# Designing a nanobody against RecX

The target is regulatory protein RecX from Teredinibacter turnerae: MNLQTSASSELVAYAYNSALGLLARREHSVKELRAKLKTKLTSKNSSDPTAVSLALDSVEEKLVEDGYLSDERFAEVYARARIRKGFGTERLRMELKEKGIGPGLADDVLERYTDAISTEILNTWRKKFGRLPADFKEKGKQQQFLRYRGYRAEEIECLFDSLVAQEHVDL

The starting binder is a nanobody: QVQLQESGGGLVQAGGSLRLSCAASGSPISSDETTWYRQAPGKQREWVATMLESGDIIYASSVEGRFTLSRDNAKNTVYLQMNSLKPEDTAVYYCNLITDDDDYWGQGTQVTVSS

Co-folded model of the target and the binder:
């Protein structure tokens, strides 16, 4: 196998060390890490795109084998962080897909967090609005925001039902 | 890390206009959710308007049609144009920025609308 059809040991070593630095800061999806490494390899070295691609394939395989890179671990950590920031299932599904997470893995991760998301919608609403809407127009505005955050219609409906019940108790 | 500074408040007669500014430093705001809140003395903080990450804007029903939220990415600044002001708009106005990492708040700027 000639050097043009195998990964350059210098490119691989550079990419691997760069990857360890990135992964030490936080988890990455395979897609996200590959994109960052591609940028680094291309800017360091006006390399043949084939040489860059071979180096990335080699580094990716080794990082996964060594346990430094995992889409499942990334998806879990990412989902937890986004839920705490007040994002719901539909927003997370789109974001995970954008990060290169397959629909099966995304669904598995999101199912584990169904209860957490249903609980967090109250905190999201409280932080943003903190008061019941004065009329149907304001309720529509609050609902629009919660839909944008990715909460499902049934979660939003359940939230407002529970807030109305709590208001009656607090009167 | 990120610092927000509101400006543009003051005293204005009912029916008048003011433009509030929220200047951010330490990080670009172009993809972050930005919200204006207001709080009158003795009252709970009230949501006014939000610019979503997409650039779409949602206004509270009490201000819709009178207030306009906009962003200038080159100046890293969000604006709240307030027209047709009413005495009930009197409050301290706060800018809020939500990033992937944290929530940030400005110190507030006083708006007083006299009748």

The site is mostly helical, mixing positive side chains such as Lys85, Lys128 and Arg149 with aromatic ones such as Phe145 and Tyr148. All structures and binding effects here are computed, not measured.

Numbering runs sequentially along each chain, not by an antibody scheme. Replaced residues belong to the binder, and their contact partners to the target. Each trial modifies the working design, the best so far.

## Trial 1

Serine 54 to leucine and tyrosine 59 to isoleucine alter CDR2, and isoleucine 98 to tryptophan alters CDR3. Ser54's backbone hydrogen-bonds to Tyr148, Tyr59 grazes Lys141, and Ile98 grazes Lys128 and Arg149. If only improved binders are worth making, does this one qualify?

Prediction: It qualifies; binding goes up. Trp98 packs against Lys85, Phe87 and Arg149, plausibly filling underused space. Ile59's backbone bonds to Lys141, while Leu54 only brushes Tyr148. All three carry forward.

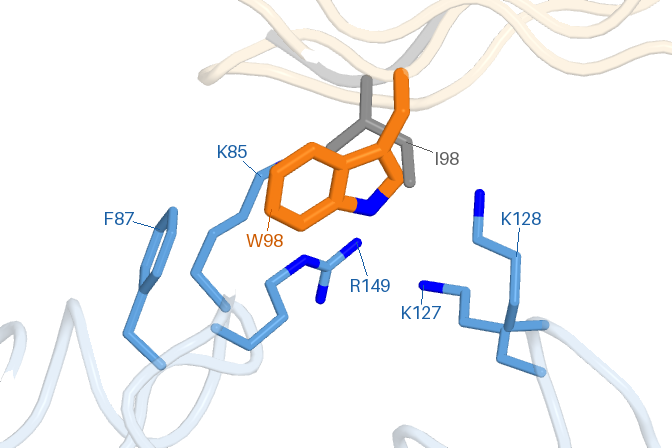
Isoleucine 98 to tryptophan near Lys85, Phe87 and Arg149, with the old side chain gray, the new orange and target residues blue. Dashes in these pictures mark polar contacts in a single prediction; the text counts only contacts that most of the models share.

## Trial 2

Are threonine 35 to valine, isoleucine 58 to valine, isoleucine 59 to leucine and aspartate 102 to tyrosine bad news for binding? Thr35 hydrogen-bonds to Lys128, Ile58 rests on Lys141, Gln144 and Phe145, Ile59's backbone bonds to Lys141, and Asp102 skims Lys85.

Prediction: Yes, very bad news. No reliable complex emerges. Valine lacks Thr35's hydroxyl and offers less packing surface than Ile58; either could matter.

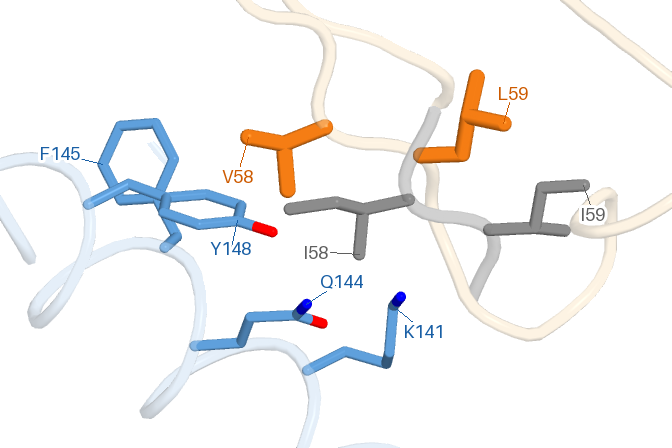
Isoleucine 58 to valine and isoleucine 59 to leucine near Lys141, Gln144 and Phe145.

## Trial 3

Thr50 in CDR2 lightly touches Lys128, as Asp102 does Lys85. Would you expect threonine 50 to tryptophan and aspartate 102 to tyrosine to help engagement?

Prediction: No, they should greatly hinder it. The binding position becomes uncertain. Tryptophan may crowd the interface, though Tyr102, shared with trial 2, is also suspect.

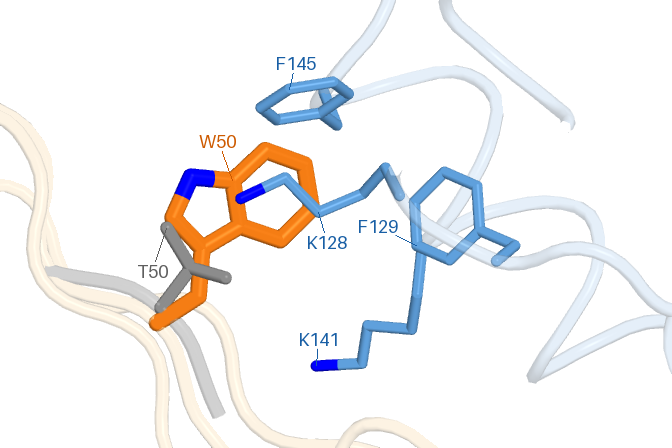
Threonine 50 to tryptophan, overlaid on the earlier pose near Lys128 and Phe145.

## Trial 4

Glu33 in CDR1 forms salt bridges with Lys128 and Arg149 and rests on Phe145. Leu54 brushes Tyr148, Ile58 packs around Phe145, and Asp102 skims Lys85. Tighter or looser after glutamate 33 to tyrosine, leucine 54 to phenylalanine, isoleucine 58 to threonine and aspartate 102 to glutamine?

Prediction: Much looser, with no dependable docking. Tyrosine cannot form those salt bridges, and threonine probably suits Phe145 less well.

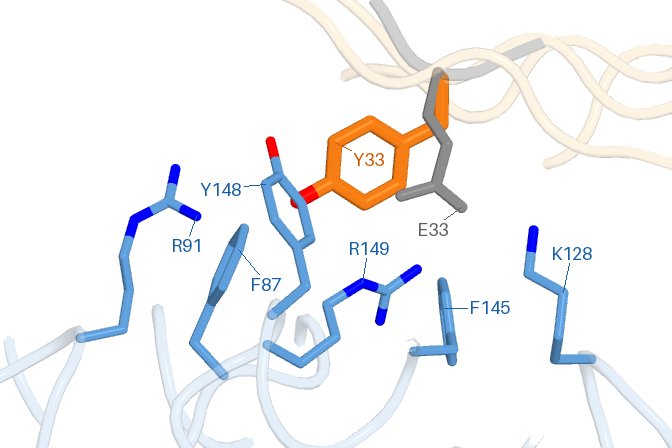
Glutamate 33 to tyrosine, overlaid on the earlier pose near Lys128 and Arg149.

## Trial 5

Leu52 lies against Phe145 and Tyr148, Glu53 pairs with Arg91, Trp98 covers Lys85, Phe87 and Arg149, and Asp101 grazes Lys85. Do leucine 52 to glutamate, glutamate 53 to aspartate, tryptophan 98 to methionine and aspartate 101 to glutamate qualify as an improvement?

Prediction: They don't; binding drops sharply. The model finds no convincing arrangement. Placing a charge against two aromatic rings at position 52 is one likely cost.

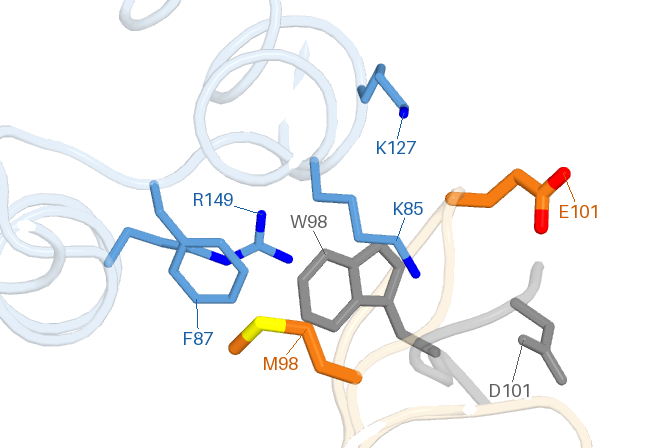
Tryptophan 98 to methionine and aspartate 101 to glutamate near Lys85 and Phe87.

## Trial 6

Glu33 bridges Lys128 and Arg149, while Asp101 grazes Lys85. Are glutamate 33 to arginine and aspartate 101 to tyrosine bad news?

Prediction: Yes, binding suffers badly. No trustworthy complex forms, probably because arginine brings positive charge beside two positive target residues.

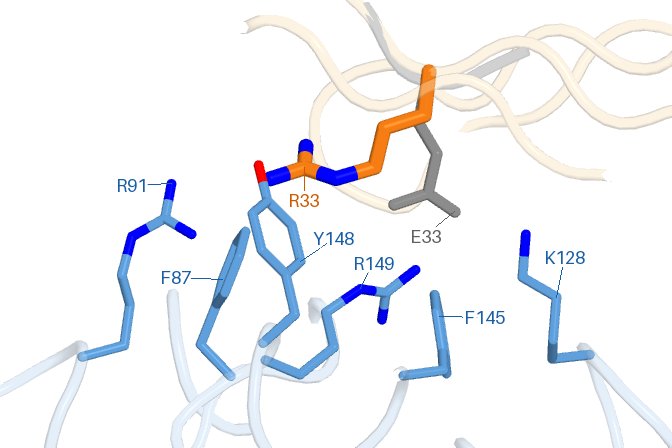
Glutamate 33 to arginine, overlaid on the earlier pose near Lys128 and Arg149.

## Trial 7

Should leucine 52 to isoleucine, glutamate 53 to aspartate, isoleucine 59 to tyrosine and tryptophan 98 to leucine help? The outgoing residues contact, respectively, Phe145 and Tyr148; Arg91; Lys141; and Lys85, Phe87 and Arg149.

Prediction: No, engagement seems about the same. Asp53 keeps the Arg91 bridge, but Ile52 packs only on Tyr148, Leu98 only on Phe87, and Tyr59 merely grazes Lys141. A new bridge from binder Asp103 to Lys127 may offset these losses. The working design stays.

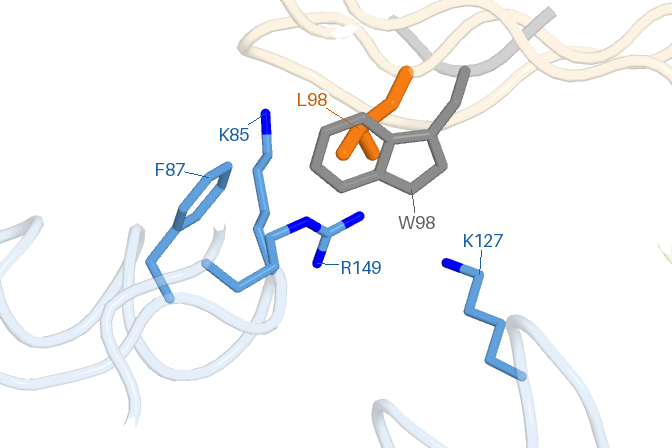
Tryptophan 98 to leucine near Lys85, Phe87 and Arg149.

## Trial 8

Glu33 and Thr35 both hold Lys128, Thr99's backbone bonds to Lys85, and Asp103 brushes Lys127. Tighter or looser after glutamate 33 to tyrosine, threonine 35 to methionine, threonine 99 to tyrosine and aspartate 103 to glutamate?

Prediction: Far looser. The binder has no clear placement, plausibly because Lys128 loses two polar partners at once.

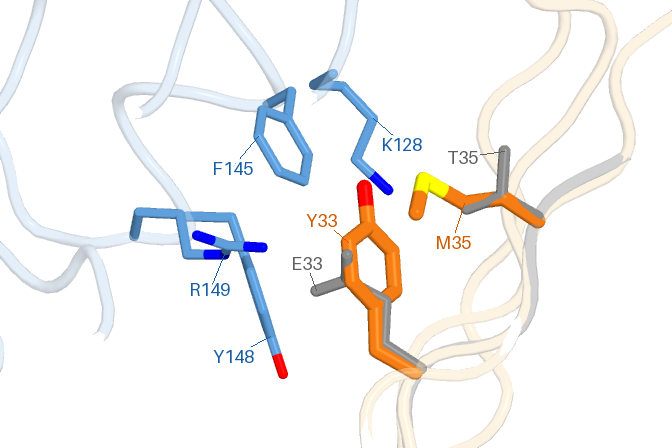
Glutamate 33 to tyrosine and threonine 35 to methionine, overlaid on the earlier pose near Lys128.

## Trial 9

Trp98 covers Lys85, Phe87 and Arg149. Asp100 forms a salt bridge with Arg82 and a backbone bond to Lys85. Do tryptophan 98 to tyrosine and aspartate 100 to glycine make the cut?

Prediction: They do; binding rises. Tyr98 keeps Phe87 and Arg149 and hydrogen-bonds to Lys85's backbone, while Gly100's backbone bonds to Arg82. Binder Arg45 and Asp103 engage Lys127, and Asp101 bonds to Lys85, though Ile59 loses its bond. Glycine may let CDR3 settle more favorably. Both replacements carry forward.

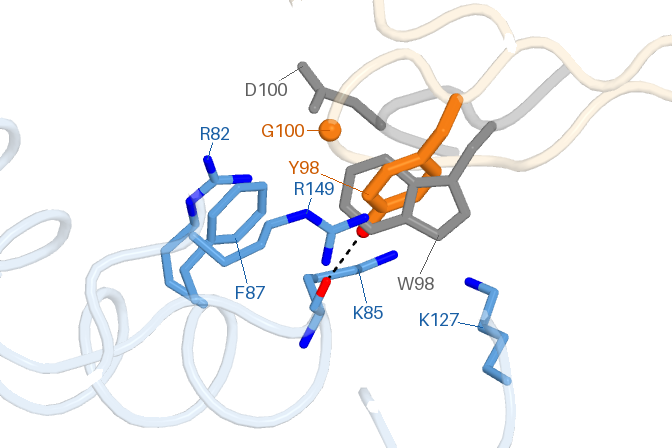
Tryptophan 98 to tyrosine and aspartate 100 to glycine near Arg82, Lys85 and Phe87.

## Trial 10

Are glutamate 33 to leucine, leucine 52 to tryptophan and tyrosine 98 to aspartate bad news? Glu33 bridges Lys128 and Arg149, Leu52 meets Phe145 and Tyr148, and Tyr98 contacts Lys85, Phe87 and Arg149.

Prediction: Yes, severely so. Docking becomes unreliable. Losing the charge at 33 and the ring at 98 could each contribute, as could crowding at 52.

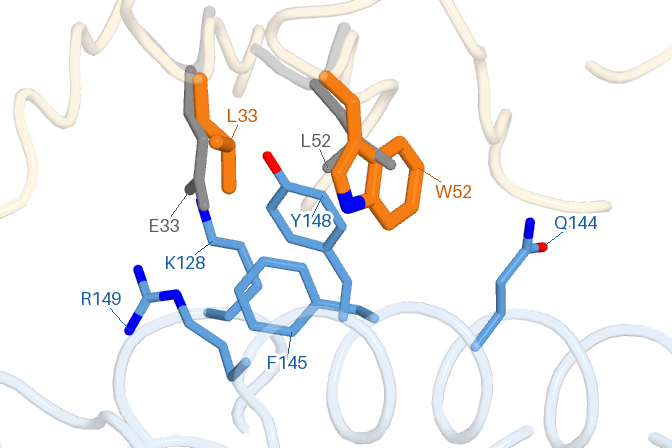
Glutamate 33 to leucine and leucine 52 to tryptophan near Lys128, Phe145 and Tyr148.

## Trial 11

Glu33 bridges Lys128 and Arg149, Ile59 grazes Lys141, Tyr98 bonds to Lys85, and Asp103 bridges Lys127. Would you expect glutamate 33 to aspartate, isoleucine 59 to leucine, tyrosine 98 to phenylalanine and aspartate 103 to glutamate to help?

Prediction: No, they should hinder engagement greatly. Phe98 still packs and Leu59 still grazes Lys141, but Asp33 contacts Tyr148 without either salt bridge, and Glu103 only skims Lys127. Side-chain length apparently matters alongside charge.

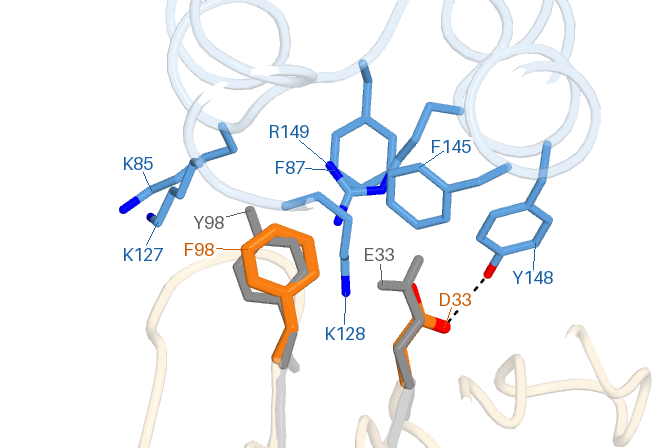
Tyrosine 98 to phenylalanine and glutamate 33 to aspartate near Phe87, Lys128 and Arg149.

## Trial 12

Tighter or looser after glutamate 33 to alanine, isoleucine 58 to tryptophan and tyrosine 98 to aspartate? Glu33 holds Lys128 and Arg149, Ile58 sits on Lys141, Gln144 and Phe145, and Tyr98 leans on Phe87 and Arg149.

Prediction: Much looser, without a credible complex. Alanine cannot bridge, aspartate lacks a ring, and tryptophan may be too bulky against the target helix.

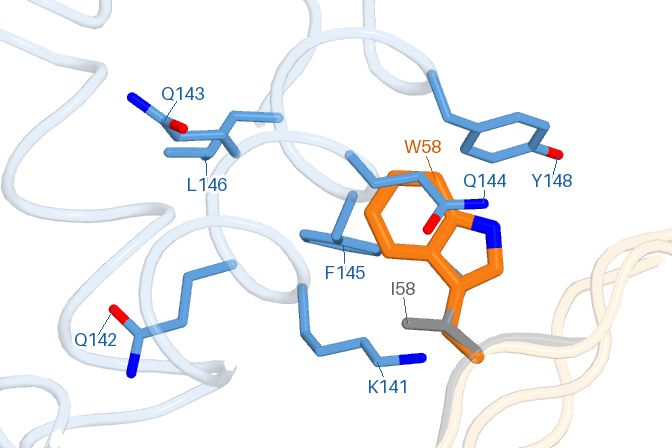
Isoleucine 58 to tryptophan, overlaid on the earlier pose near Lys141, Gln144 and Phe145.

## Trial 13

Glu33 bridges Lys128 and Arg149, Glu53 engages Arg91 and Tyr148, and Ile59 grazes Lys141. Do glutamate 33 to tryptophan, glutamate 53 to tyrosine and isoleucine 59 to aspartate qualify?

Prediction: They don't; binding falls steeply. The binder docks differently, with Trp33 on Gln144, Arg147 and Tyr148, Tyr53 on Arg91, Met94 and Tyr148, and Asp59 lacking a steady partner. The new packing apparently cannot compensate for the lost salt bridges.

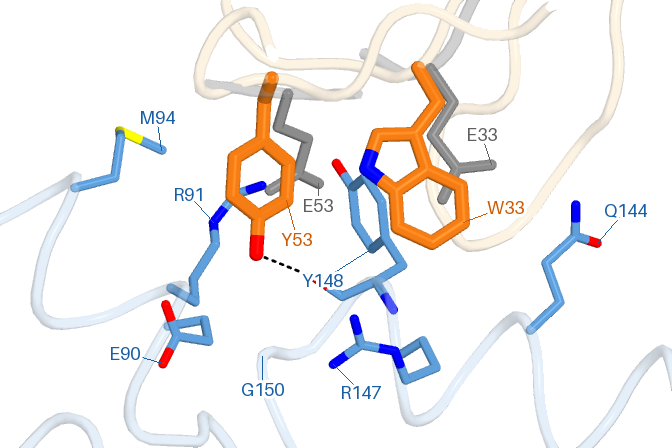
Glutamate 53 to tyrosine and glutamate 33 to tryptophan near Arg91 and Tyr148, with the old binder overlaid on the new pose.

## Trial 14

Are leucine 52 to methionine, isoleucine 59 to alanine, tyrosine 98 to phenylalanine and aspartate 101 to serine bad news? Leu52 meets Phe145 and Tyr148, Ile59 grazes Lys141, and Tyr98's hydroxyl and Asp101's backbone bond to Lys85.

Prediction: No, good news for binding. Met52 adds Gln144 to its packing, perhaps through its flexible reach. Phe98 lies on Phe87 and Arg149, Ser101 keeps the backbone bond, and Ala59 still grazes Lys141. Neighboring contacts also shift, so no single replacement earns the credit. All four carry forward.

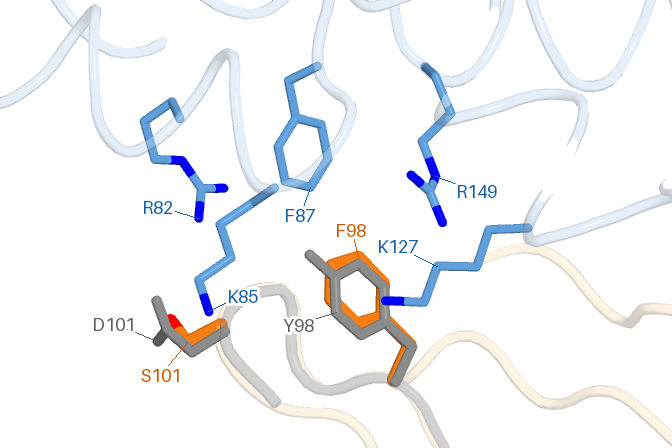
Tyrosine 98 to phenylalanine and aspartate 101 to serine near Lys85, Phe87 and Arg149.

## Trial 15

Glu33 now hydrogen-bonds to Tyr148 besides forming its bridges, and Ala59 brushes Lys141. Should glutamate 33 to leucine and alanine 59 to proline help?

Prediction: No, they should hinder binding severely. No well-defined complex remains. Leucine cannot make those polar contacts, and proline may distort the binder's backbone.

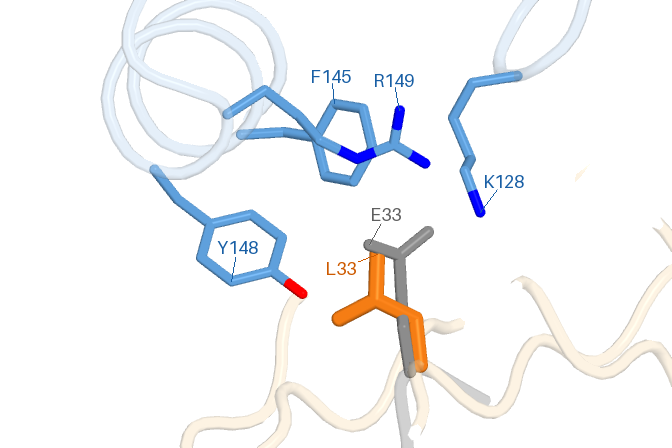
Glutamate 33 to leucine, overlaid on the earlier pose near Lys128, Tyr148 and Arg149.

## Trial 16

Glu33 bridges Lys128 and Arg149, Thr50 and Met52 press on Phe145, and Phe98 covers Phe87 and Arg149. Tighter or looser after glutamate 33 to tyrosine, threonine 50 to tyrosine, methionine 52 to valine and phenylalanine 98 to tryptophan?

Prediction: Far looser, with docking unresolved. Tryptophan has fitted at 98 before, so the missing bridges or altered packing around Phe145 seem likelier causes.

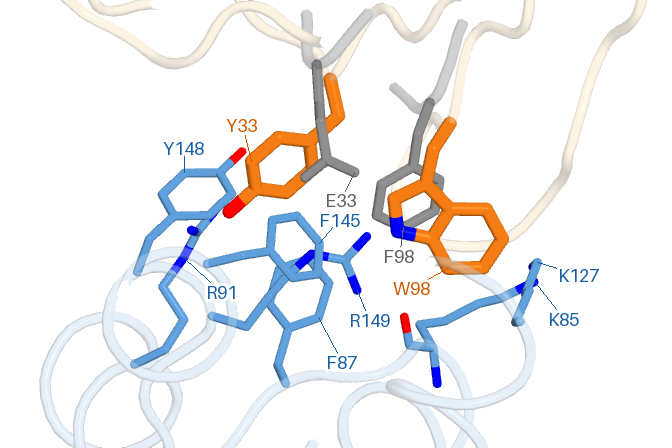
Glutamate 33 to tyrosine and phenylalanine 98 to tryptophan, overlaid on the earlier pose near Phe87 and Arg149.

## What RecX wants from a binder

The best design comes from trial 14 and is predicted to bind far better than the start: QVQLQESGGGLVQAGGSLRLSCAASGSPISSDETTWYRQAPGKQREWVATMMELGDIIAASSVEGRFTLSRDNAKNTVYLQMNSLKPEDTAVYYCNLFTGSDDYWGQGTQVTVSS

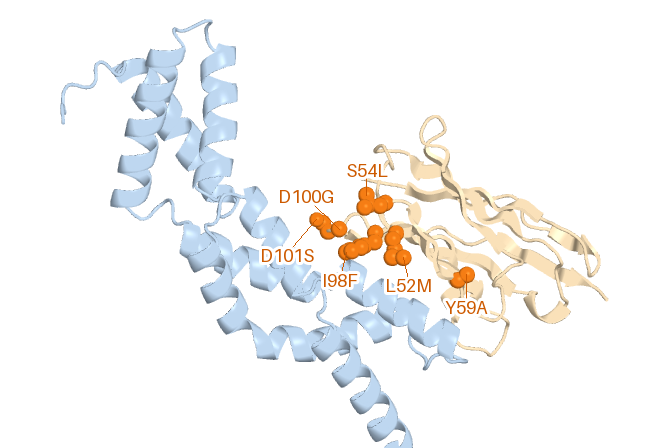
The final complex, with the target pale blue, the binder pale orange and side chains that differ from the start as orange spheres.

The predictions favor glutamate at binder position 33, bridging target Lys128 and Arg149, with binder Thr35 and Tyr37 also bonding to Lys128. Every variant replacing Glu33 fares far worse, although none changes it alone. Acidic side chains at 53, 64 and 103 complement target Arg91, Lys141 and Lys127.

They also favor medium-sized hydrophobic residues at 52 and 58 against target Phe145, and an aromatic ring at 98 against target Phe87 and Arg149. Small residues at 100 and 101 suffice for backbone bonds to target Arg82 and Lys85, while position 59 tolerates several side chains.

The modelled results argue against shortening, neutralizing or reversing the charged side chain at 33. More tentatively, they discourage bulky rings at 50, 52 and 58, and negative charge at 52 or 98.